Client: The target is a helix-turn-helix transcriptional regulator from Bacillaceae, with this sequence: MNLKCNLKWLIPKSGKNQNEIANQMGVSKQMFSNWVSGRNYMRVDKAYKLAKILNVKVDDLYEEIDITDISK

The starting nanobody, numbered sequentially along its chain, is: QVQLQESGGGLVQAGDSLRLSCAASGRISSFSGVGWFRQAPGKEREFVAASISRKLYADSVKGRFTISRNNAKNTVYLQMNSLKPEDTAVYYCVAPTYSDVDDNGDADDIEYWGQGTQVTVSS

Modelled complex:
């Protein structure tokens, strides 16, 4: 299963600085950047914490890529 | 590869409505996500709305702005109702790449932006 990370939209929607969020999460800027880029998925406990910081649901953080919707 | 062109901006009075359009060319799927940012003079760009699996809005525009899209026309719309002077800005259409991964892991490296359309709301 491939997931697209929605943090590129959710972080600016929150109005918060990415470094501020990484600090609140207790993680390095590099680790947080890897989540945003999709290099790494976050553990489920981190996902719930981040969703709370961003005032969203965990389900909002990732979008499943649907192969049938990729082609036009 | 992907080109975005905004239209529909103009000078209006407070309380008026405008509809912005963003026409895209190239390979943008309905799930790549398209959104709008705006930038007022002397301010940083701020998020306005995005259409992904669901619709997202900045708190400042929620209830007044509606994002929609027509996938057959490869076009995204932003319906702006009850406009206020603080909505004055250049509005940009943005489409991040669907499957690209940058080498640095920086989420800002691979995005397509339009040239912008000016919206001016006078009192």
């Amino acid at each position: 299963m491939n997931l697209k990370c929605n943090l590129k939209w959710l972080i600016p929607k929150s109005g918060k600085n990415q470094n501020e969020i990484a600090n609140q999460m207790g993680v390095s800027k590099q680790m947080f950047s890897n989540w945003v880029s999709g290099r790494n998925y976050m553990r489920v406990d981190k996902a719930y914490k981040l969703a709370k910081i961003l005032n969203v649901k965990v389900d909002d953080l990732y979008e499943e890529i649907d192969i049938t919707d990729i082609s036009k | 590869q992907v080109q975005l062109q905004e239209s529909g901006g103009g000078l209006v009075q407070a309380g008026d409505s405008l509809r912005l359009s963003c026409a895209a060319s190239g390979r943008i799927s309905s799930f790549s996500g398209v959104g709008w940012f705006r930038q007022a003079p002397g301010k940083e760009r701020e998020f306005v709305a995005a259409s992904i699996s669901r619709k997202l809005y900045a708190d400042s525009v929620k209830g007044r702005f509606t994002i929609s899209r027509n996938n057959a026309k490869n076009t995204v719309y932003l319906q702006m109702n009850s406009l206020k002077p603080e909505d004055t800005a250049v509005y940009y259409c943005v489409a991040p790449t669907y499957s690209d991964v940058d080498d640095n892991g920086d989420a800002d490296d691979i995005e397509y932006w339009g040239q912008g359309t000016q919206v001016t709301v006078s009192s």

Consultant: All structures and outcomes here are computed, not measured, with each effect judged by comparing predicted interfaces.

Client: What does D103W do in the nanobody's CDR3?

Consultant: The mutant scores far below the starting design. D103 makes a backbone hydrogen bond to target R39, but with tryptophan no reliable binding arrangement emerges. The loop may not accommodate a large ring in place of a small acid.

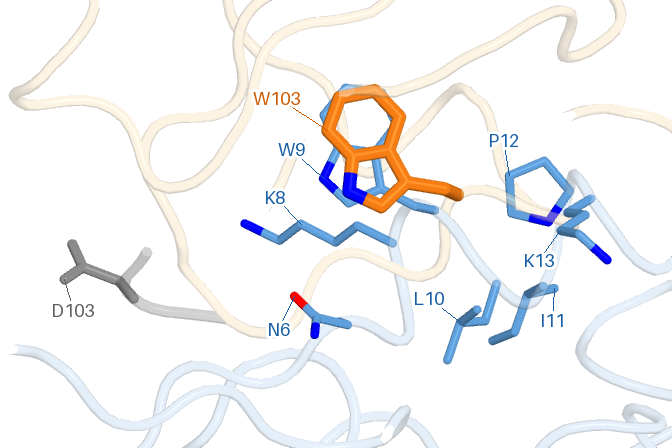
D103W overlaid on the earlier pose near target K8, W9 and P12, with the old side chain gray, the new one orange and target residues blue. Only one of the repeated predictions is pictured each time, with dashes for its possible hydrogen bonds; the text goes by what most predictions agree on, which may be fewer bonds.

Client: What about G35S, Y57W, D102Y and G105D together, spanning all three CDRs?

Consultant: Predicted affinity decreases sharply. Binder G35, Y57 and G105 originally just brush target W9, K13 and R39, respectively, while D102 has no stable partner. The mutant cannot be placed with confidence, and no single swap can be blamed from this result.

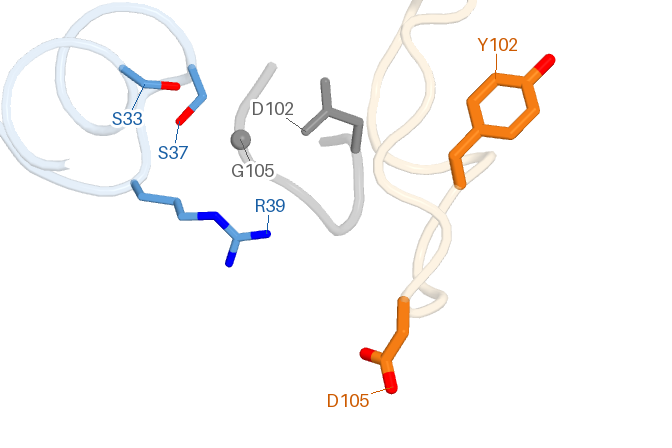
D102Y and G105D overlaid on the earlier pose, with target S33, S37 and R39.

Client: And I52T, in CDR2?

Consultant: It scores level with the starting design. Isoleucine packs against target N6 and W9, whereas the smaller threonine only grazes them and E63. The nanobody shifts, bringing its F47 onto target W9 and its R54 into a salt bridge with target D59, which may compensate.

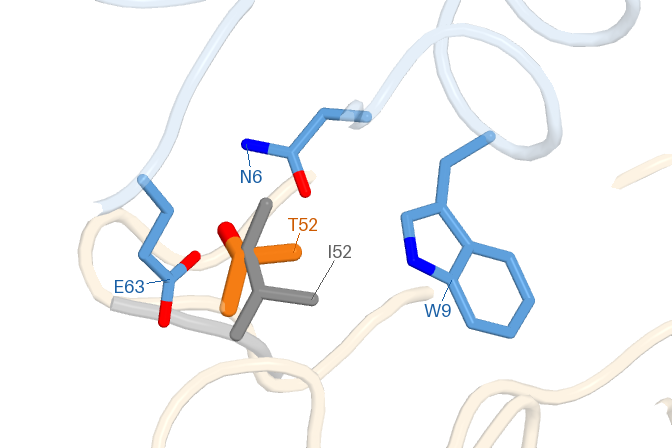
I52T with target N6, W9 and E63.

Client: How does T97H fare in CDR3?

Consultant: The predicted effect is neutral. The backbone hydrogen bond to target K4 disappears, and histidine finds no lasting contact. In the shifted pose, binder D109 pairs with target K8, possibly offsetting the loss.

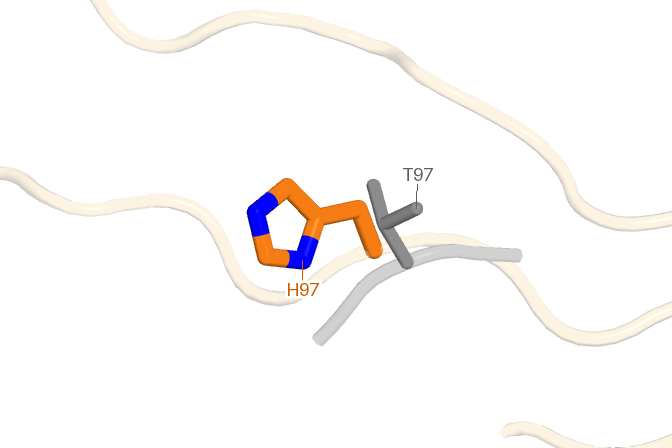
T97H, with no target residue near enough to draw.

Client: What about S29T, in CDR1?

Consultant: Predicted affinity is essentially unchanged, so the starting design stays. Serine only skims target I70, and threonine loses that touch as the pose moves. This position seems to contribute little.

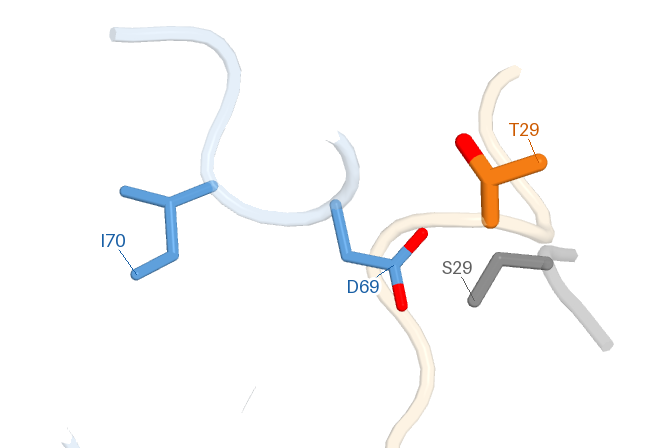
S29T with target D69 and I70.

Client: Suppose I52L in CDR2 is combined with T97S, Y98F and D108N in CDR3.

Consultant: This mutant scores above the starting design and becomes the best design so far. Leucine keeps the packing on target N6 and W9. Binder positions 97 and 98 lose their contacts with target K4 and I65, and 108 still has no regular partner.

The pose shifts, however: binder D103 gains a salt bridge to target K8 and packs against S37, while binder N104 makes a backbone hydrogen bond to target S33. That repositioning may explain the gain, but no one swap can take the credit. All four carry forward.

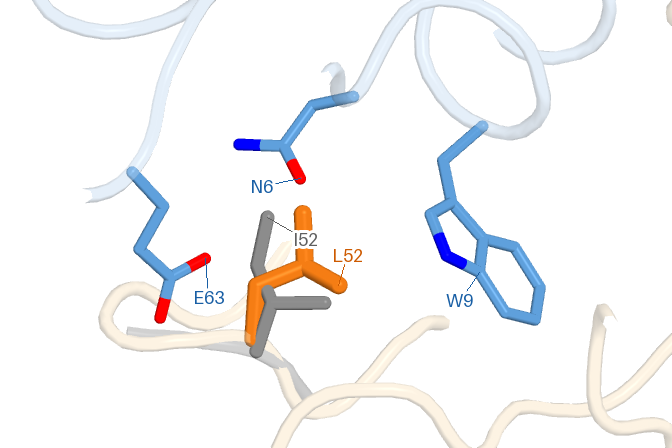
I52L with target N6, W9 and E63.

Client: What if L56K in CDR2 and P96T, D103F and D106L in CDR3 are added?

Consultant: The mutant is much less likely to bind, by the model. Beforehand, binder L56 rests on target K13, P96 on W9, and D103 engages K8, S37 and R39; binder D106 lightly touches K8, Q18 and V36. Afterward there is no dependable pose. An aromatic residue at 103 is again suspect, as is a lysine facing target K13, but neither is isolated.

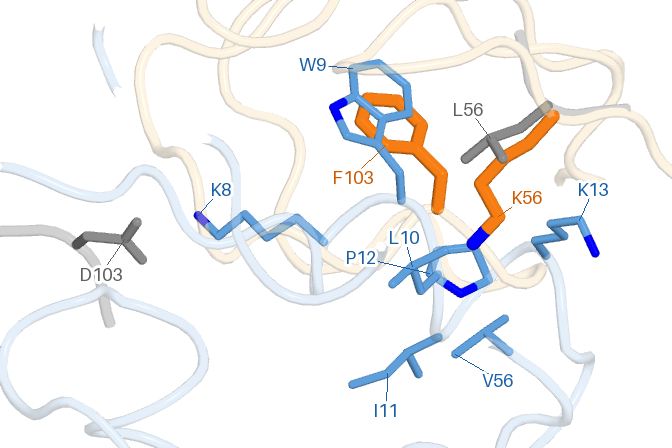
D103F and L56K overlaid on the earlier pose, with target K8, W9, P12 and K13.

Client: How about F98L, in CDR3?

Consultant: It is expected to reduce affinity. Phenylalanine has no persistent contact here, and leucine only grazes target I65. Yet the pose moves and binder D103 loses target K8, S37 and R39, suggesting that the ring helps position the loop.

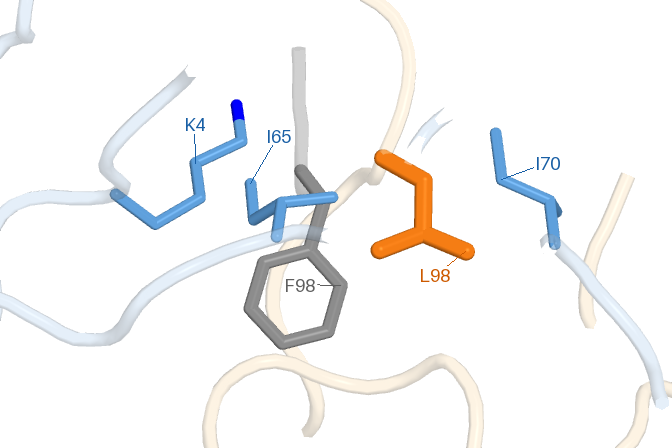
F98L with target K4, I65 and I70, the old binder overlaid on the new pose.

Client: What does G35S in CDR1 do alone?

Consultant: It scores far below the best design so far. Glycine sits just within reach of target W9, and with serine no credible complex is predicted. There may be no room for a side chain, and this swap could by itself account for the earlier result with G35S.

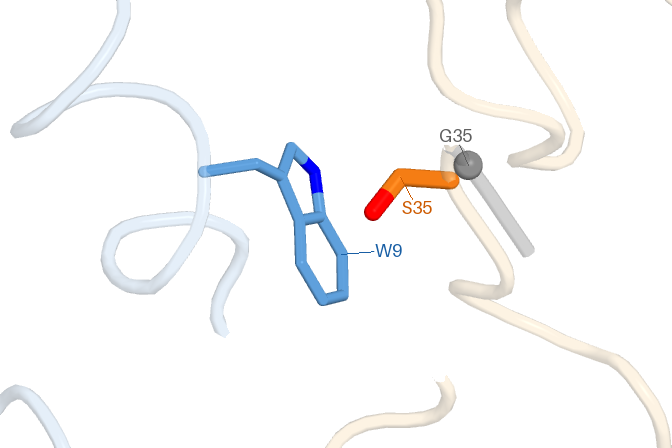
G35S with target W9.

Client: And P96D, in CDR3?

Consultant: Predicted affinity increases, and the swap is kept. Proline simply packs on target W9. Aspartate retains that contact, packs against K8 and forms salt bridges with both K4 and K8, so a negative charge appears well suited to these target lysines.

The pose shifts, adding binder I110 to the packing on target W9. Binder D103 gives up target K8, S37 and R39, so those contacts seem dispensable when others replace them.

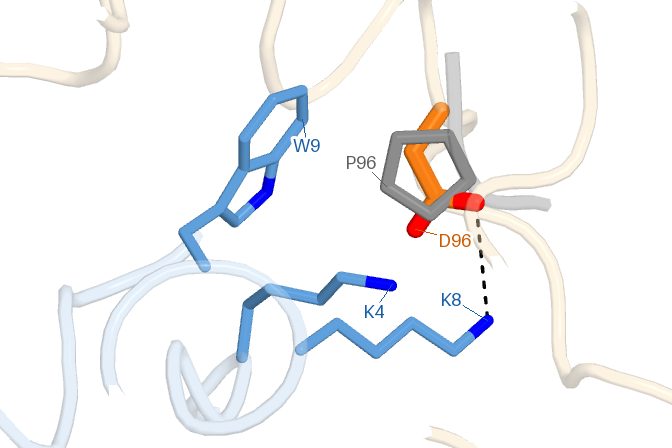
P96D with target K4, K8 and W9.

Client: What happens with S32Y, in CDR1?

Consultant: The predicted effect is positive, making this the best design so far. Serine packs only against target K4. Tyrosine spans K4, N6, E63 and I65 and hydrogen bonds to N6; a broad ring with a polar tip plausibly suits this mixed surface. Binder N108 also gains packing and hydrogen bonds with target S33, although binder S53 loses a backbone hydrogen bond to target E63.

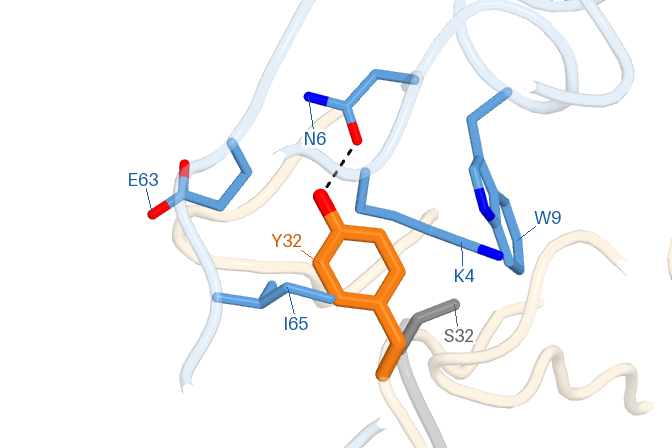
S32Y with target K4, N6, E63 and I65.

Client: With that in place, what about F98V?

Consultant: The mutant scores below the best design so far. Binder F98 now lies against target I65 and D69, while valine contacts I65 and I70. The contacts alone don't explain the drop, though valine, like leucine, lacks the ring's broad face.

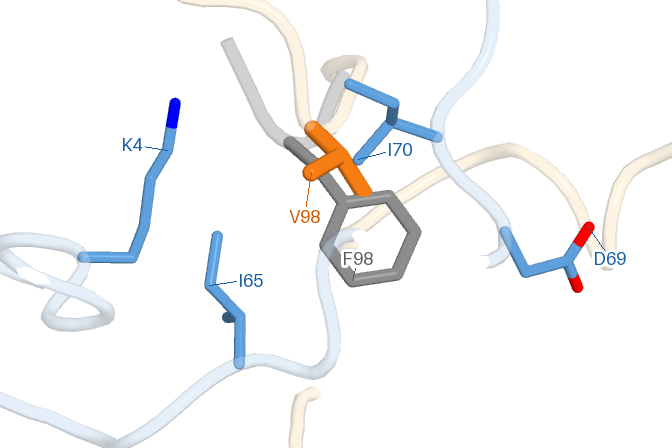
F98V with target I65, D69 and I70.

Client: How does L52R do in CDR2?

Consultant: Predicted affinity decreases. Leucine packs on target W9. Arginine instead reaches K4, E63 and I65, with a hydrogen bond to N6 and a salt bridge to E63. As the pose shifts, binder Y32 loses its packing on target K4 and E63 and its bond to N6. Arginine seems to compete for a patch that tyrosine already serves, outweighing new contacts elsewhere.

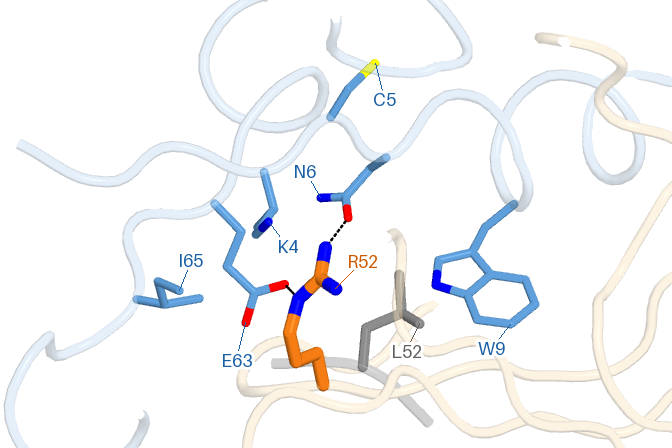
L52R with target K4, N6, W9, E63 and I65.

Client: And L52Q at the same position?

Consultant: This swap is also expected to reduce affinity. Glutamine leaves target W9 to pack on K4 and hydrogen bond to N6, and binder Y32 loses the same contacts. Since glutamine is uncharged, the shared problem is probably a long polar side chain entering tyrosine's territory.

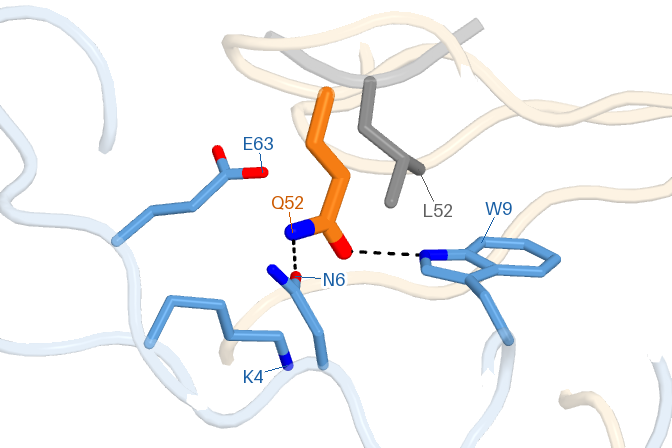
L52Q with target K4, N6, W9 and E63.

Client: What about reverting a CDR3 residue with N108D?

Consultant: The predicted effect is negative. Asparagine now hydrogen bonds to target Q18 and S33, including the S33 backbone, and packs against S33 and V36. Aspartate holds none of these contacts, perhaps because it lacks the amide's hydrogen bond donor. Binder D103 recovers its old partners, but binder D96 loses its salt bridge to target K8.

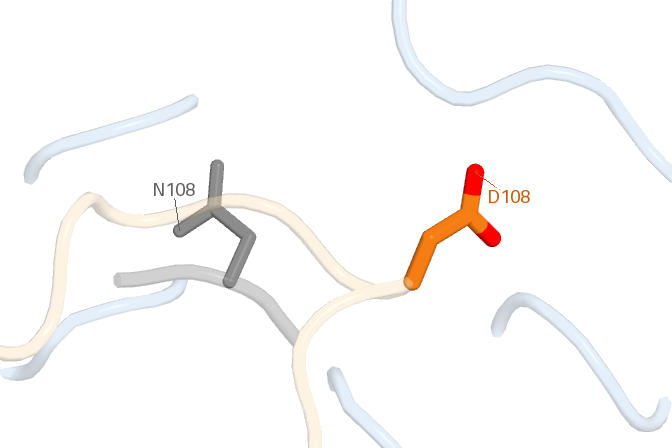
N108D, with the old binder overlaid on the new pose and no target residue near enough to draw.

Client: What do Y32S, V34L, L52H and N108E do together?

Consultant: Predicted affinity decreases greatly. Serine abandons tyrosine's whole patch, histidine moves from target W9 to K4 and N6, and glutamate trades the network around target S33 for a faint touch on N17. Binder position 34 stays marginal to target W9. The shifted pose also breaks the salt bridge from binder D96 to target K4. The losses fit earlier results, but their shares cannot be separated.

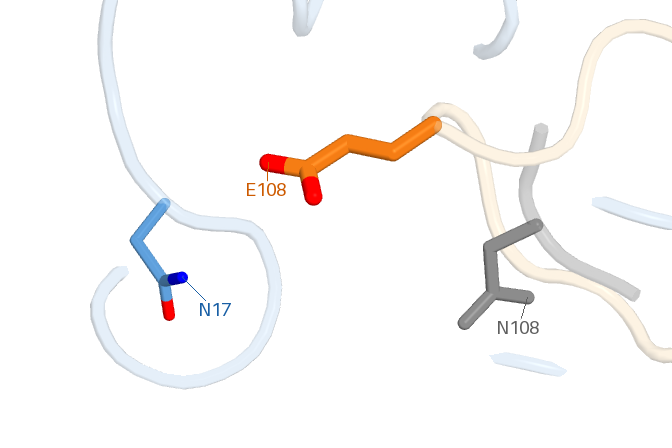
N108E with target N17, the old binder overlaid on the new pose.

Client: How does G35V fare in CDR1?

Consultant: By the model, the mutant is far less likely to bind. Valine packs on target W9 where glycine hardly reaches it, but the pose moves. Binder A50 and L52 lose target W9, and binder Y32 loses its hydrogen bond to target N6. Together with the serine result, this suggests that glycine leaves space the tryptophan needs.

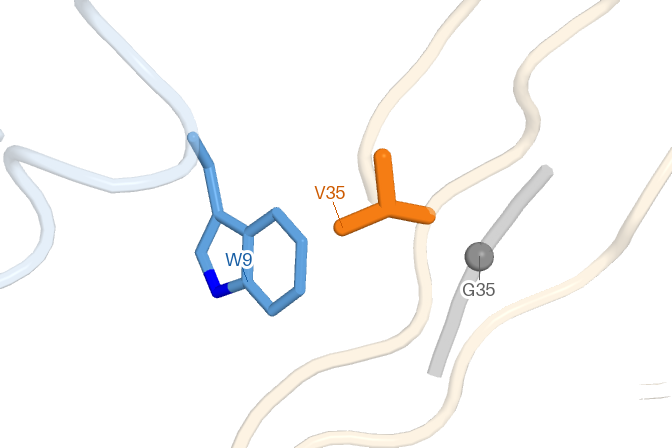
G35V with target W9.

Client: And next door, V34M?

Consultant: It scores above the best design so far and is carried forward. Both valine and methionine make only glancing contact with target W9, so direct contacts don't explain the gain. Binder L56 adds packing on target L10, and binder D96 gains a hydrogen bond to target W9 while losing its salt bridge to K8. Methionine may subtly adjust the surrounding loops.

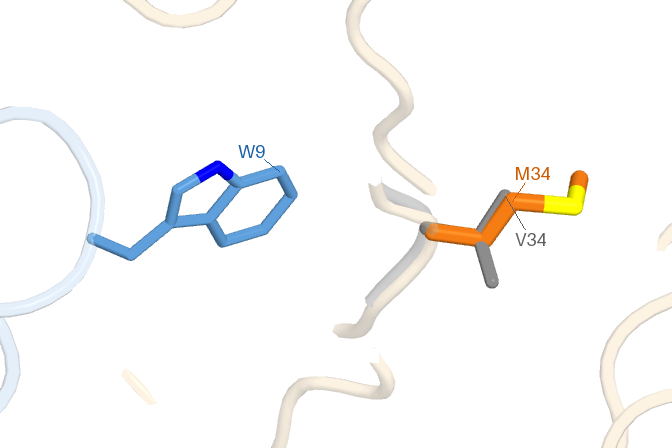
V34M with target W9.

Client: What about F98Y, in CDR3?

Consultant: Predicted affinity holds steady, and F98 stays. Both rings pack against target I65 and D69, so the added hydroxyl appears to matter little.

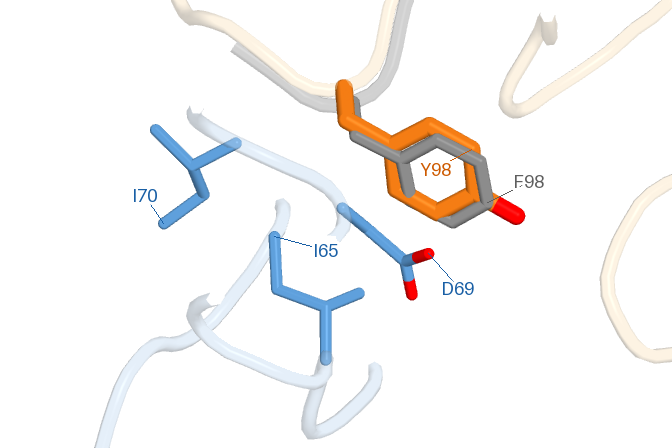
F98Y with target I65, D69 and I70.

Client: Which design is best overall?

Consultant: The one carrying S32Y, V34M, I52L, P96D, T97S, Y98F and D108N. It scores far above the starting design and has a confidently predicted interface. Its sequence is: QVQLQESGGGLVQAGDSLRLSCAASGRISSFYGMGWFRQAPGKEREFVAASLSRKLYADSVKGRFTISRNNAKNTVYLQMNSLKPEDTAVYYCVADSFSDVDDNGDANDIEYWGQGTQVTVSS

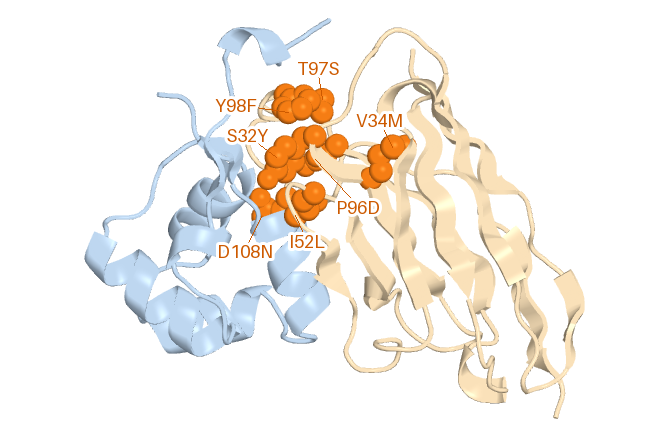
The final complex, with the target pale blue, the binder pale orange and side chains that differ from the start as orange spheres.

Client: What does this target want from a binder?

Consultant: The predictions favor a largely nonpolar cradle for target W9, formed by binder A50, L52, V94 and I110, with glycine at 35 apparently leaving room. Methionine is preferred over valine at 34, probably for indirect reasons. Alongside, binder F37, F47 and L56 cover target L10, P12 and K13, and binder R54 pairs with target D60.

They also favor aspartate at binder 96 for target K4 and W9, tyrosine at 32 across target K4, N6, E63 and I65, either phenylalanine or tyrosine at 98 against target I65 and D69, and asparagine at 108 for target Q18, S33 and V36.

They argue against side chains at binder 35, long polar residues at 52, aliphatic replacements at 98, acids at 108 and bulky aromatics at 103. A new contact appears unhelpful when it displaces a neighbor that already fits.